# Shaping an antibody interface against HypA

The target is HypA, a hydrogenase maturation factor from Campylobacter jejuni, and the binder is an antibody Fv. All structures and outcomes here are computed predictions, and none comes from an assay.

Target sequence: MHELSIVESLIELCEENALNNKAYNVQEIYVKIGRLSGIEVDLFKRCFETFKENSNICKNAKLFIELAPLEILCLKCDQTSILEENVFKCPKCQSIEYKIIQGEDLHLMRLVMK

Starting design: VH: QVQLQESGPGLVKPSETLSLTCTVSGFPVSVFNHHWVRQAPGKGLEWLGVINNKEETYYNTPFTSRLTISVDTSKNQFSLKLSSVTAADTAVYYCARKSVSSFRHWGQGTLVTVSS VL: EIVLTQSPDFQSVTPKEKVTITCRASQSVEFFLHWYQQKPDQSPKLLIKHASLSASGIPSRFSGSGSGTDFTLTINSLEAEDAATYYCQQSKSKPLTFGQGTKLEIK

Predicted structure:
């Protein structure tokens, strides 16, 4: 399941960050979830609450989620735009030549740990 | 970098107790749950048991009367004792650590031979 | 106790061919099924976690699929270095259990 695999990877990343900083208790996890990530947020939260129990470092962590819009840089008109759902063109010039700058993936933004 | 390393005698006599130690490097032993897995020569992997960060244990059914897993925080080690061994207990013994649900980190393994 | 049965026990394969190994659980393990590779005299190496998620650093020719009771490991274009024994392992419930193993040899 997509959400299960993403949650496991997130917890592993948090564990690695904690160990690298000689911290052994993660208190807060801040993530940004992109619209194109394919992540069902409620399922992701439920998976996180389940899987964190398997991590002594992360089992007391609180998860904070920010939803990221789909943001592009149009390569034709050189402007940034936020795309509405089911829109795959620059809304300003209708070009399909653009670079996605936000909204593709899940990102770990910040950890609070000790 | 080595995080888990098994040590102990390579030869144990029948009816005696097999005793192994896993030395943990890079973090306190109490941070993770710790597992033992073994593999008889030419055979598959067999999970033996686990000790959690509260020193609570769970042993695989065939071993419940013979197996003890313990932790020594002062030495940053956890240990396995298997009593009343026979030739069937000859195996490579691994210590391992789960990452969430899977065994990402393994020791190199140590062969223990049970023989007169 | 959840029994995992792999098929086949042994397979001799030609380089660059597709290899499929199956693992069947005696009761549902949902997605809590993992695959390991073990070469002679080495510790097991995690390949696939949660049925289909590749572990870090694993070549893309390895893939996993399945859920519940039926799982498959696929090596899409076999390389000589893939000669090894492969194990599935479930983490749904204690005791944790492994499949009996599948040995791959190169022709």
């Amino acid at each position: 399941m997509h959400e299960l695999s993403i949650v496991e990877s997130l917890i592993e990343l948090c564990e690695e960050n904690a160990l690298n900083n000689k911290a052994y208790n993660v208190q807060e996890i801040y993530v940004k979830i992109g619209r194109l990530s394919g992540i069902e947020v409620d399922l992701f939260k439920r998976c996180f609450e389940t899987f964190k129990e398997n991590s002594n470092i992360c089992k007391n962590a609180k998860l904070f989620i920010e939803l990221a819009p789909l943001e592009i840089l149009c390569l034709k008109c050189d402007q940034t735009s936020i795309l509405e759902e089911n829109v795959f063109k620059c809304p300003k010039c209708q070009s399909i030549e653009y670079k996605i700058i936000q909204g593709e993936d899940l990102h770990l933004m910040r950890l609070v740990m000790k | 970098q080595v995080q888990l390393q098994e040590s102990g005698p390579g030869l144990v006599k029948p009816s005696e107790t097999l005793s192994l130690t896993c030395t943990v490097s890079g973090f306190p032993v109490s941070v993770f749950n710790h597992h033992w897995v073994r593999q008889a020569p030419g055979k598959g992997l067999e999970w033996l048991g686990v000790i959690n960060n509260k020193e609570e244990t769970y042993y695989n059914t065939p071993f419940t009367s013979r197996l003890t897993i313990s932790v020594d925080t002062s030495k940053n080690q956890f240990s396995l004792k298997l009593s009343s061994v026979t030739a069937a207990d000859t195996a490579v013994y691994y210590c391992a650590r789960k990452s969430v649900s899977s065994f990402r980190h393994w020791g190199q393994g140590t062969l223990v031979t049970v023989s007169s | 106790e959840i029994v995992l049965t792999q098929s086949p026990d042994f397979q001799s394969v030609t380089p660059k061919e597709k290899v499929t190994i199956t693992c069947r659980a005696s009761q549902s393990v949902e997605f809590f099924l993992h695959w390991y590779q073990q070469k002679p005299d080495q510790s097991p190496k995690l390949l696939i976690k949660h049925a289909s998620l590749s572990a870090s650093g694993i070549p893309s020719r390895f893939s996993g699929s399945g859920s519940g009771t039926d799982f498959t490991l696929t090596i899409n274009s076999l390389e000589a270095e893939d000669a090894a024994t492969y194990y599935c392992q479930q983490s749904k419930s204690k005791p944790l259990t492994f499949g009996q193993g599948t040995k791959l040899e190169i022709k």

Binder residues carry H: for the heavy chain or L: for the light chain, and target residues have no prefix. Numbering is sequential along each chain.

The starting design lies across a largely helical surface. From CDR-H3, H:Val100 rests against Glu8, Ile11 and Phe51, while H:Ser99 hydrogen-bonds to Glu12. CDR-H1 covers Leu19, Tyr24 and Ile57 with nonpolar side chains and hydrogen-bonds to Asn56 through H:Asn33 and the backbone of H:Val31. The light chain meets the target's N-terminal end, where L:Lys49 forms salt bridges with Glu8 and Glu12, L:His50 hydrogen-bonds to Glu8, and L:Leu53 touches Ser5.

## Step 1. Heavy positions 31, 53, 99 and 100

The heavy chain takes valine 31 to alanine, asparagine 53 to aspartate, serine 99 to glutamine and valine 100 to isoleucine. Computed binding is about unchanged, and the start remains the working design.

H:Asp53 gains a salt bridge to Lys59, H:Gln99 bonds to Glu15 in place of Glu12, and H:Ile100 keeps valine's partners. The smaller H:Ala31 loses its packing against Tyr24 and Ile57, so gains and losses may cancel.

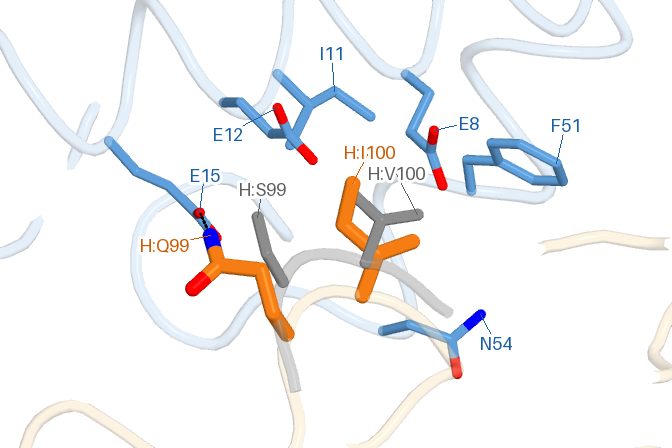
H: valine 100 to isoleucine and serine 99 to glutamine, with old side chains gray, new ones orange, and target residues including Ile11, Glu12 and Glu15 blue. Dashes in these pictures mark polar contacts in a single prediction; the text counts only contacts that most of the models share.

## Step 2. Heavy positions 31, 53 and 100, light position 53

H: valine 31 to alanine, asparagine 53 to aspartate and valine 100 to isoleucine now accompany L: leucine 53 to isoleucine. The set is predicted to be tolerated, without benefit, and is not kept.

The Lys59 salt bridge appears again, and L:Ile53 touches Ser5 as leucine does. H:Ala31 holds on to Ile57 but not Tyr24, and the backbone bond to Asn56 passes to H:Ser30.

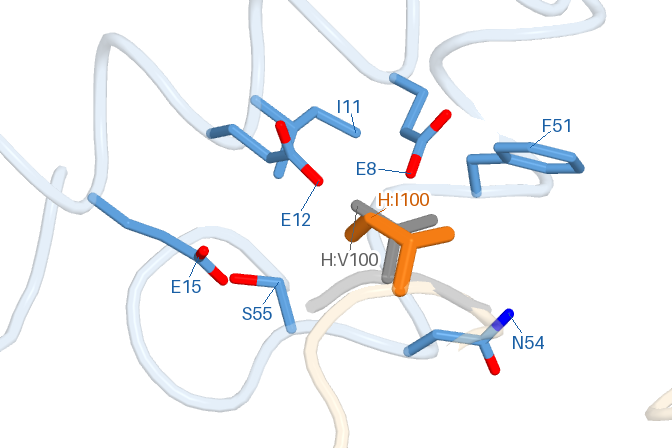
H: valine 100 to isoleucine beside Glu8, Ile11 and Phe51.

## Step 3. Heavy position 33

With H: asparagine 33 to histidine alone, computed binding goes down sharply, and asparagine stays.

The small amide hydrogen-bonds to Asn56 in a target loop, and a bulkier imidazole probably cannot match that geometry. The variant cannot be placed reliably on the target, so its own contacts are unknown.

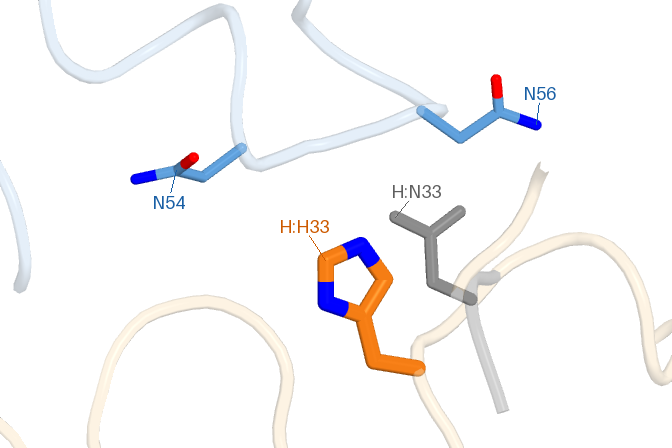
H: asparagine 33 to histidine near Asn54 and Asn56.

## Step 4. Heavy positions 27, 28 and 100, light position 53

H: phenylalanine 27 to threonine, proline 28 to phenylalanine and valine 100 to histidine join L: leucine 53 to tyrosine. This is a far poorer predicted binder and is dropped.

No dependable binding mode emerges. The replaced residues all supply nonpolar packing, spread from Leu19 and Tyr24 to Ile11, Phe51 and Ser5, and the damage could arise at any of these places.

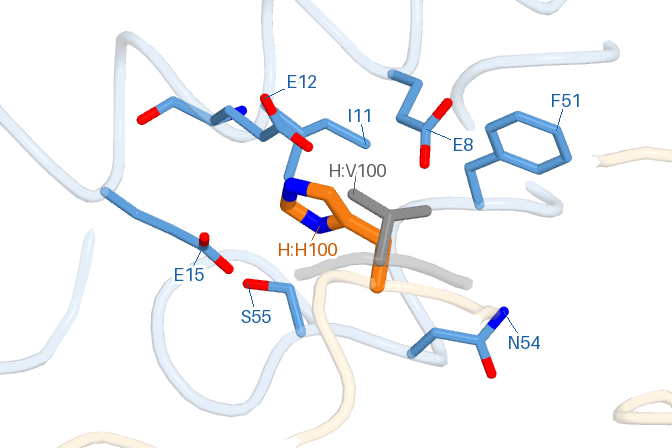
H: valine 100 to histidine beside Glu8, Ile11 and Phe51.

## Step 5. Heavy positions 33, 53, 100 and 103

The heavy chain receives asparagine 33 to aspartate, asparagine 53 to aspartate, valine 100 to threonine and phenylalanine 103 to lysine. The variant comes out about level in the prediction, and the working design stands.

The Fv shifts, bringing H:Thr100 against Glu15 and H:Lys103 just within reach of Glu16. CDR-H3 gains hydrogen bonds while H:Phe32 leaves Leu19 and Ile57. H:Asp33, close to asparagine in shape, preserves the Asn56 bond, which suggests that size matters there.

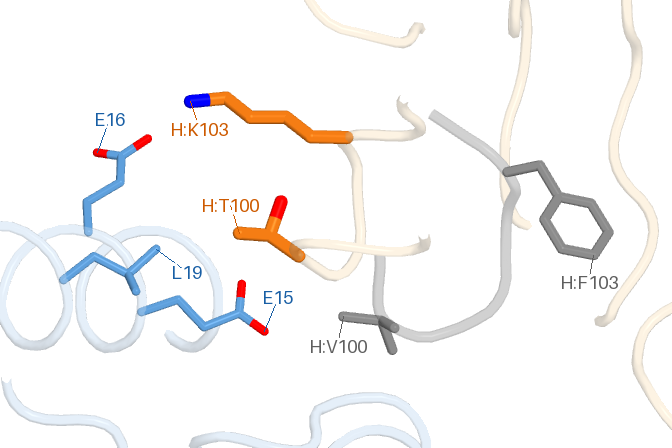
H: valine 100 to threonine and phenylalanine 103 to lysine near Glu15, Glu16 and Leu19, with the old binder laid onto the new pose.

## Step 6. Heavy position 104, light positions 31, 32 and 50

H: arginine 104 to histidine comes with L: phenylalanine 31 to valine, phenylalanine 32 to isoleucine and histidine 50 to aspartate. Computed binding hardly moves, and none is carried forward.

L:Ile32 loses Phe51, and L:Asp50 replaces a hydrogen bond to Glu8 with a like charge close by. New packing on Leu4 and a bond from H:His104 to Glu12 may compensate.

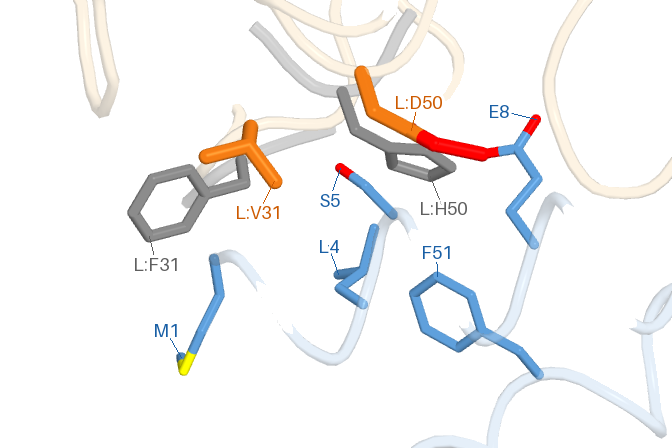
L: histidine 50 to aspartate and phenylalanine 31 to valine near Leu4, Glu8 and Phe51.

## Step 7. Light position 53

L: leucine 53 to histidine comes out slightly ahead in the prediction and enters the working design.

This CDR-L2 side chain still lies against Ser5, while L:His50 loses contact with Phe51. The contacts do not explain the small gain.

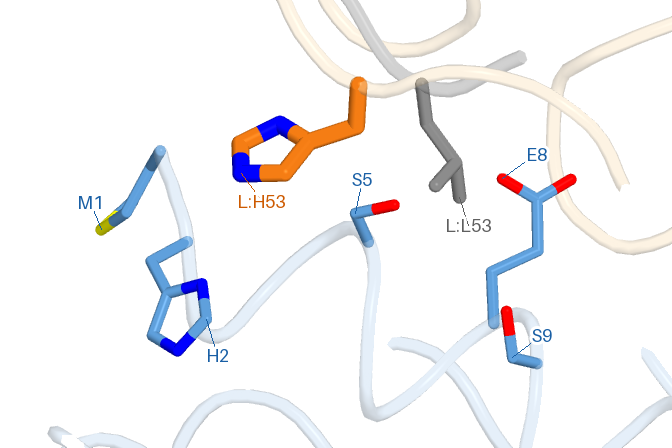
L: leucine 53 to histidine beside Ser5, Glu8 and Ser9.

## Step 8. Heavy position 100

On its own, H: valine 100 to isoleucine is inferior by the score and is set aside.

Both side chains meet Glu8, Ile11 and Phe51, and polar contacts even appear elsewhere, including a bond from L:His53 to Ser5. The extra carbon may fit awkwardly in this setting, but the contacts show no clear cause.

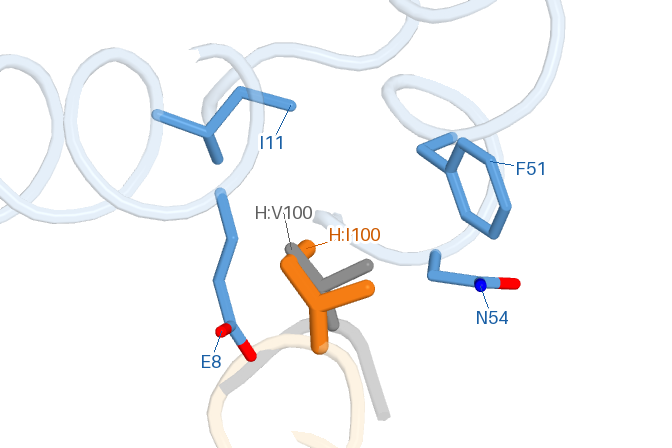
H: valine 100 to isoleucine among Glu8, Ile11, Phe51 and Asn54.

## Step 9. Heavy positions 53, 98, 99 and 100

The heavy chain takes asparagine 53 to aspartate, lysine 98 to glutamine, serine 99 to glutamine and valine 100 to isoleucine. Computed binding goes up greatly, and all four join the working design.

In a shifted pose, H:Asp53 pairs with Lys59, H:Gln99 bonds to Glu15, and H:Gln98 grazes Asn54, whereas lysine has no steady partner. H:Ile100 keeps Glu8 and Ile11 but leaves Phe51, which L:His50 regains.

No substitution can take sole credit. Three also appear in step 1 without net benefit, and isoleucine alone is unfavorable, so their value seems to depend on the surrounding sequence.

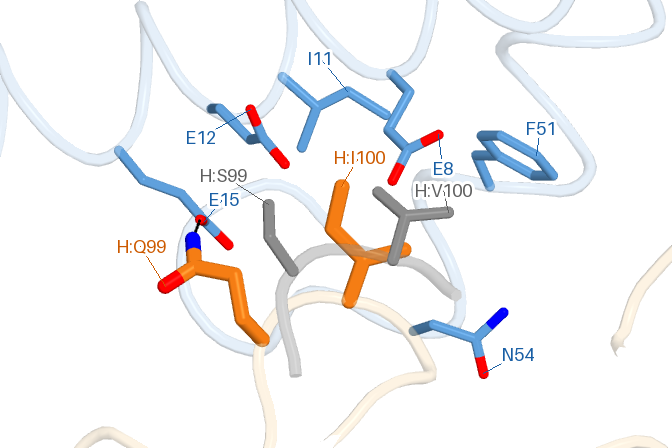
H: valine 100 to isoleucine and serine 99 to glutamine near Glu8, Ile11, Glu12 and Glu15.

## Step 10. Light position 53

L: histidine 53 to arginine leaves predicted binding about where it is, so histidine stays.

In the current pose, histidine touches Ser5, Glu8 and Ser9 and hydrogen-bonds to Glu8. Arginine forms salt bridges with Glu8 and Glu12 and bonds to Ser9. The cost of desolvating and ordering a long charged side chain may offset these attractions.

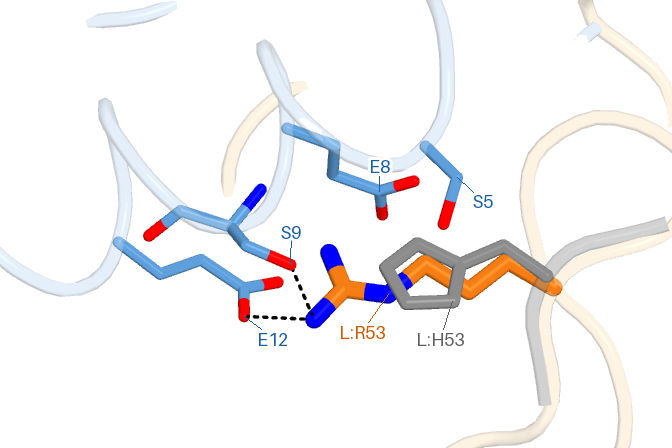
L: histidine 53 to arginine beside Glu8, Ser9 and Glu12.

## Step 11. Light position 53

The reversion L: histidine 53 to leucine is roughly neutral in the prediction and is not adopted.

Leucine gives up the Glu8 hydrogen bond and lies against Leu4, Ser5 and Glu8, so packing apparently serves about as well. This variant differs from that of step 1 only by H:Val31 and H:Gln98, which points to one or both as important to the gain in step 9.

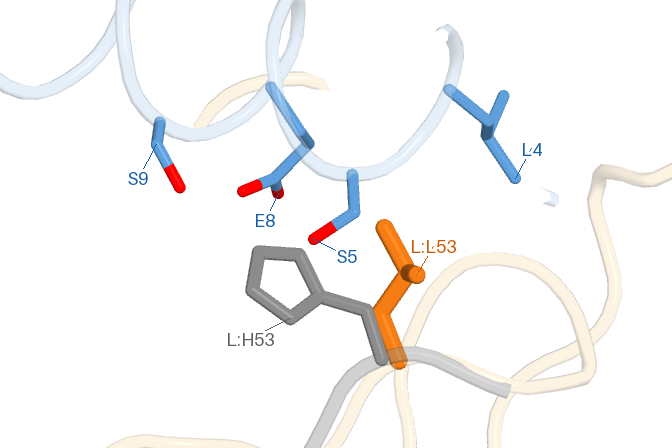
L: histidine 53 to leucine beside Leu4, Ser5 and Glu8.

## Step 12. Heavy position 98, light positions 31, 49 and 50

H: glutamine 98 to tyrosine is combined with L: phenylalanine 31 to tyrosine, lysine 49 to asparagine and histidine 50 to tyrosine. The set is predicted to be severely damaging and is discarded.

The modelled complex is too uncertain to interpret. Removing the framework charge that pairs L:Lys49 with Glu8 and Glu12 is a plausible cause, but so is crowding by the tyrosines.

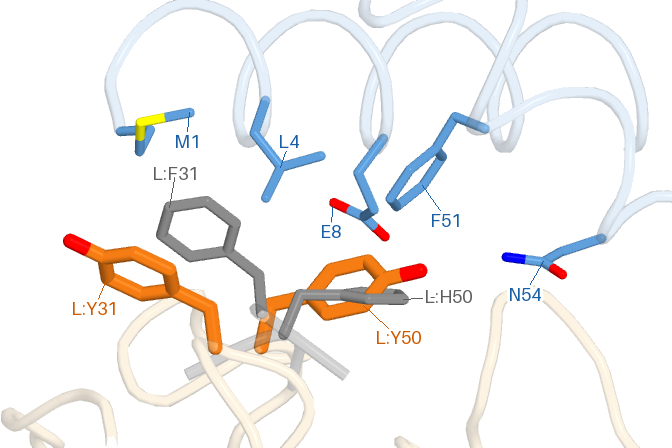
L: histidine 50 to tyrosine and phenylalanine 31 to tyrosine near Leu4, Glu8 and Phe51.

## Step 13. Heavy position 32

H: phenylalanine 32 to tyrosine gives a comparable predicted binder, and phenylalanine is retained.

The ring still covers Leu19 and Ile57, and its hydroxyl bonds to Glu15, while H:Val31 loses Ile57. The new bond may do little more than replace one to water.

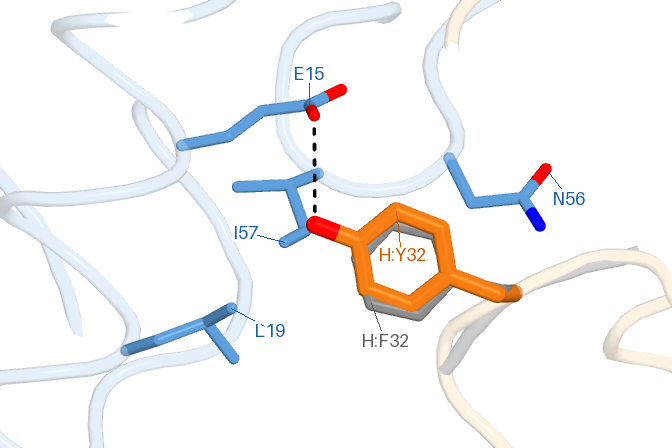
H: phenylalanine 32 to tyrosine beside Glu15, Leu19 and Ile57.

## Step 14. Light position 53

L: histidine 53 to isoleucine is slightly superior by the score and becomes part of the working design.

Isoleucine trades the Glu8 hydrogen bond and the Ser9 contact for packing on Leu4, keeping in touch with Ser5 and Glu8. Leucine reaches the same partners without a gain, so the small edge may reflect the beta-branched shape.

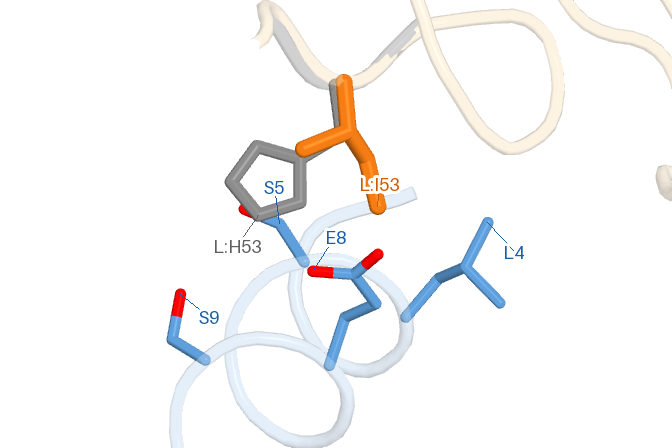
L: histidine 53 to isoleucine beside Leu4, Ser5 and Glu8.

## Step 15. Heavy position 101

After H: serine 101 to alanine, computed binding holds steady, and the working design keeps serine.

Alanine touches Asn54 without serine's hydrogen bond. That bond seems dispensable, although a new salt bridge from H:Arg104 to Glu12 could mask its loss.

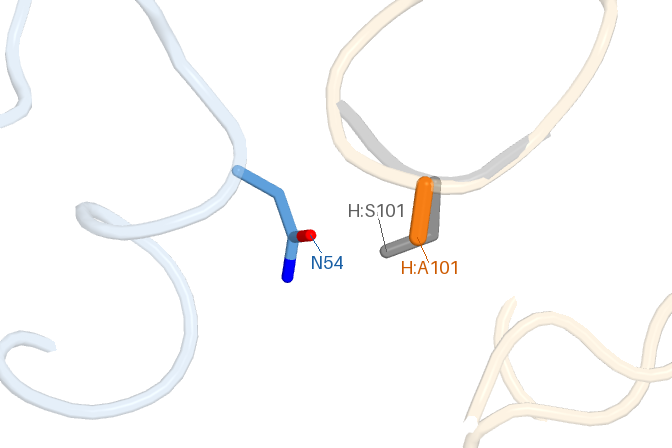
H: serine 101 to alanine next to Asn54.

## Step 16. Light position 53

L: isoleucine 53 to tyrosine comes out far behind in the prediction, so isoleucine remains.

Tyrosine keeps Leu4 and Ser5 and bonds to the backbone of Met1, but no longer touches Glu8. The long, rigid ring may sit poorly against the helix, and a bond to a probably mobile chain end may be worth little.

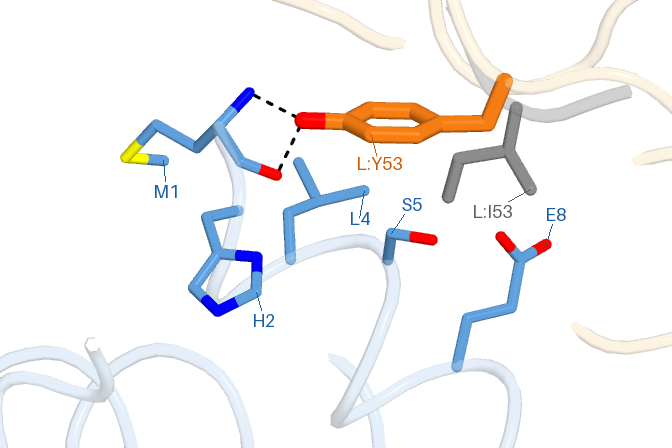
L: isoleucine 53 to tyrosine near Met1, Leu4, Ser5 and Glu8.

## Step 17. Heavy position 100

With H: isoleucine 100 to proline, computed binding goes down steeply, and the substitution is rejected.

Proline touches Glu8 and Asn54 but loses Ile11, and the bond from L:His50 to Glu8 disappears. Besides giving up hydrophobic contact, proline restricts the backbone and may distort CDR-H3.

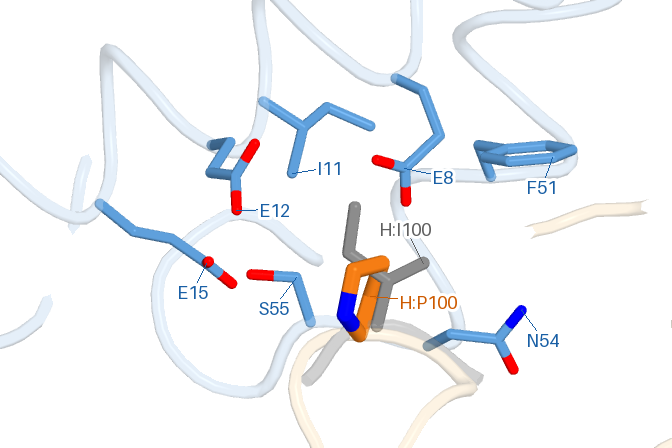
H: isoleucine 100 to proline near Glu8, Ile11 and Asn54.

## The final design and what HypA wants

The best design is that of step 14, a far better predicted binder than the start, with a confidently modelled interface. It carries H:Asp53, H:Gln98, H:Gln99, H:Ile100 and L:Ile53.

Final design: VH: QVQLQESGPGLVKPSETLSLTCTVSGFPVSVFNHHWVRQAPGKGLEWLGVINDKEETYYNTPFTSRLTISVDTSKNQFSLKLSSVTAADTAVYYCARQQISSFRHWGQGTLVTVSS VL: EIVLTQSPDFQSVTPKEKVTITCRASQSVEFFLHWYQQKPDQSPKLLIKHASISASGIPSRFSGSGSGTDFTLTINSLEAEDAATYYCQQSKSKPLTFGQGTKLEIK

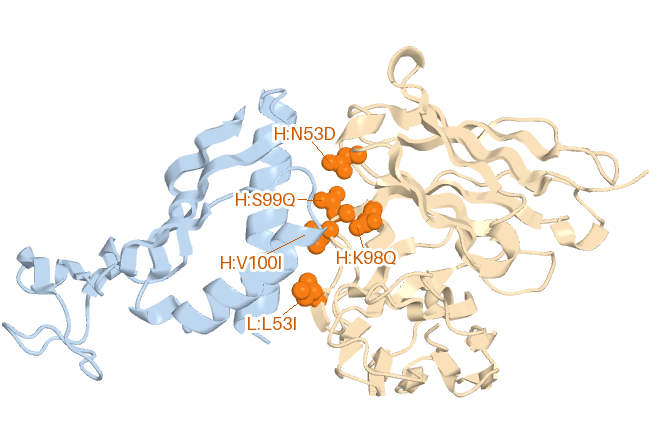
The final complex, with the target pale blue, the binder pale orange, and side chains that differ from the start as orange spheres.

Along the acidic N-terminal helix, the predictions favor polar partners beside compact aliphatic packing. L:Lys49 supplies a positive charge for Glu8 and Glu12, L:His50 bonds to Glu8, H:Gln99 reaches Glu15, and H:Ile100 covers Ile11. Gln99 and Ile100 of the heavy chain are favored as a set with neutral H:Gln98 and with H:Asp53, the acid facing Lys59. At light position 53, isoleucine has a slight edge, while leucine, histidine and arginine are tolerated.

Elsewhere, the favored design keeps a small hydrogen-bonding side chain, H:Asn33, at Asn56. Nonpolar H:Pro28, H:Val31 and H:Phe32 cover the patch formed by Leu19, Tyr24 and Ile57, and L:Phe31 lies against Leu4 and Phe51.

The predictions disfavor histidine at heavy position 33, proline at heavy position 100 and tyrosine at light position 53. They also give little reward for simply adding a hydrogen bond or salt bridge, which suggests that fit within the whole interface matters more.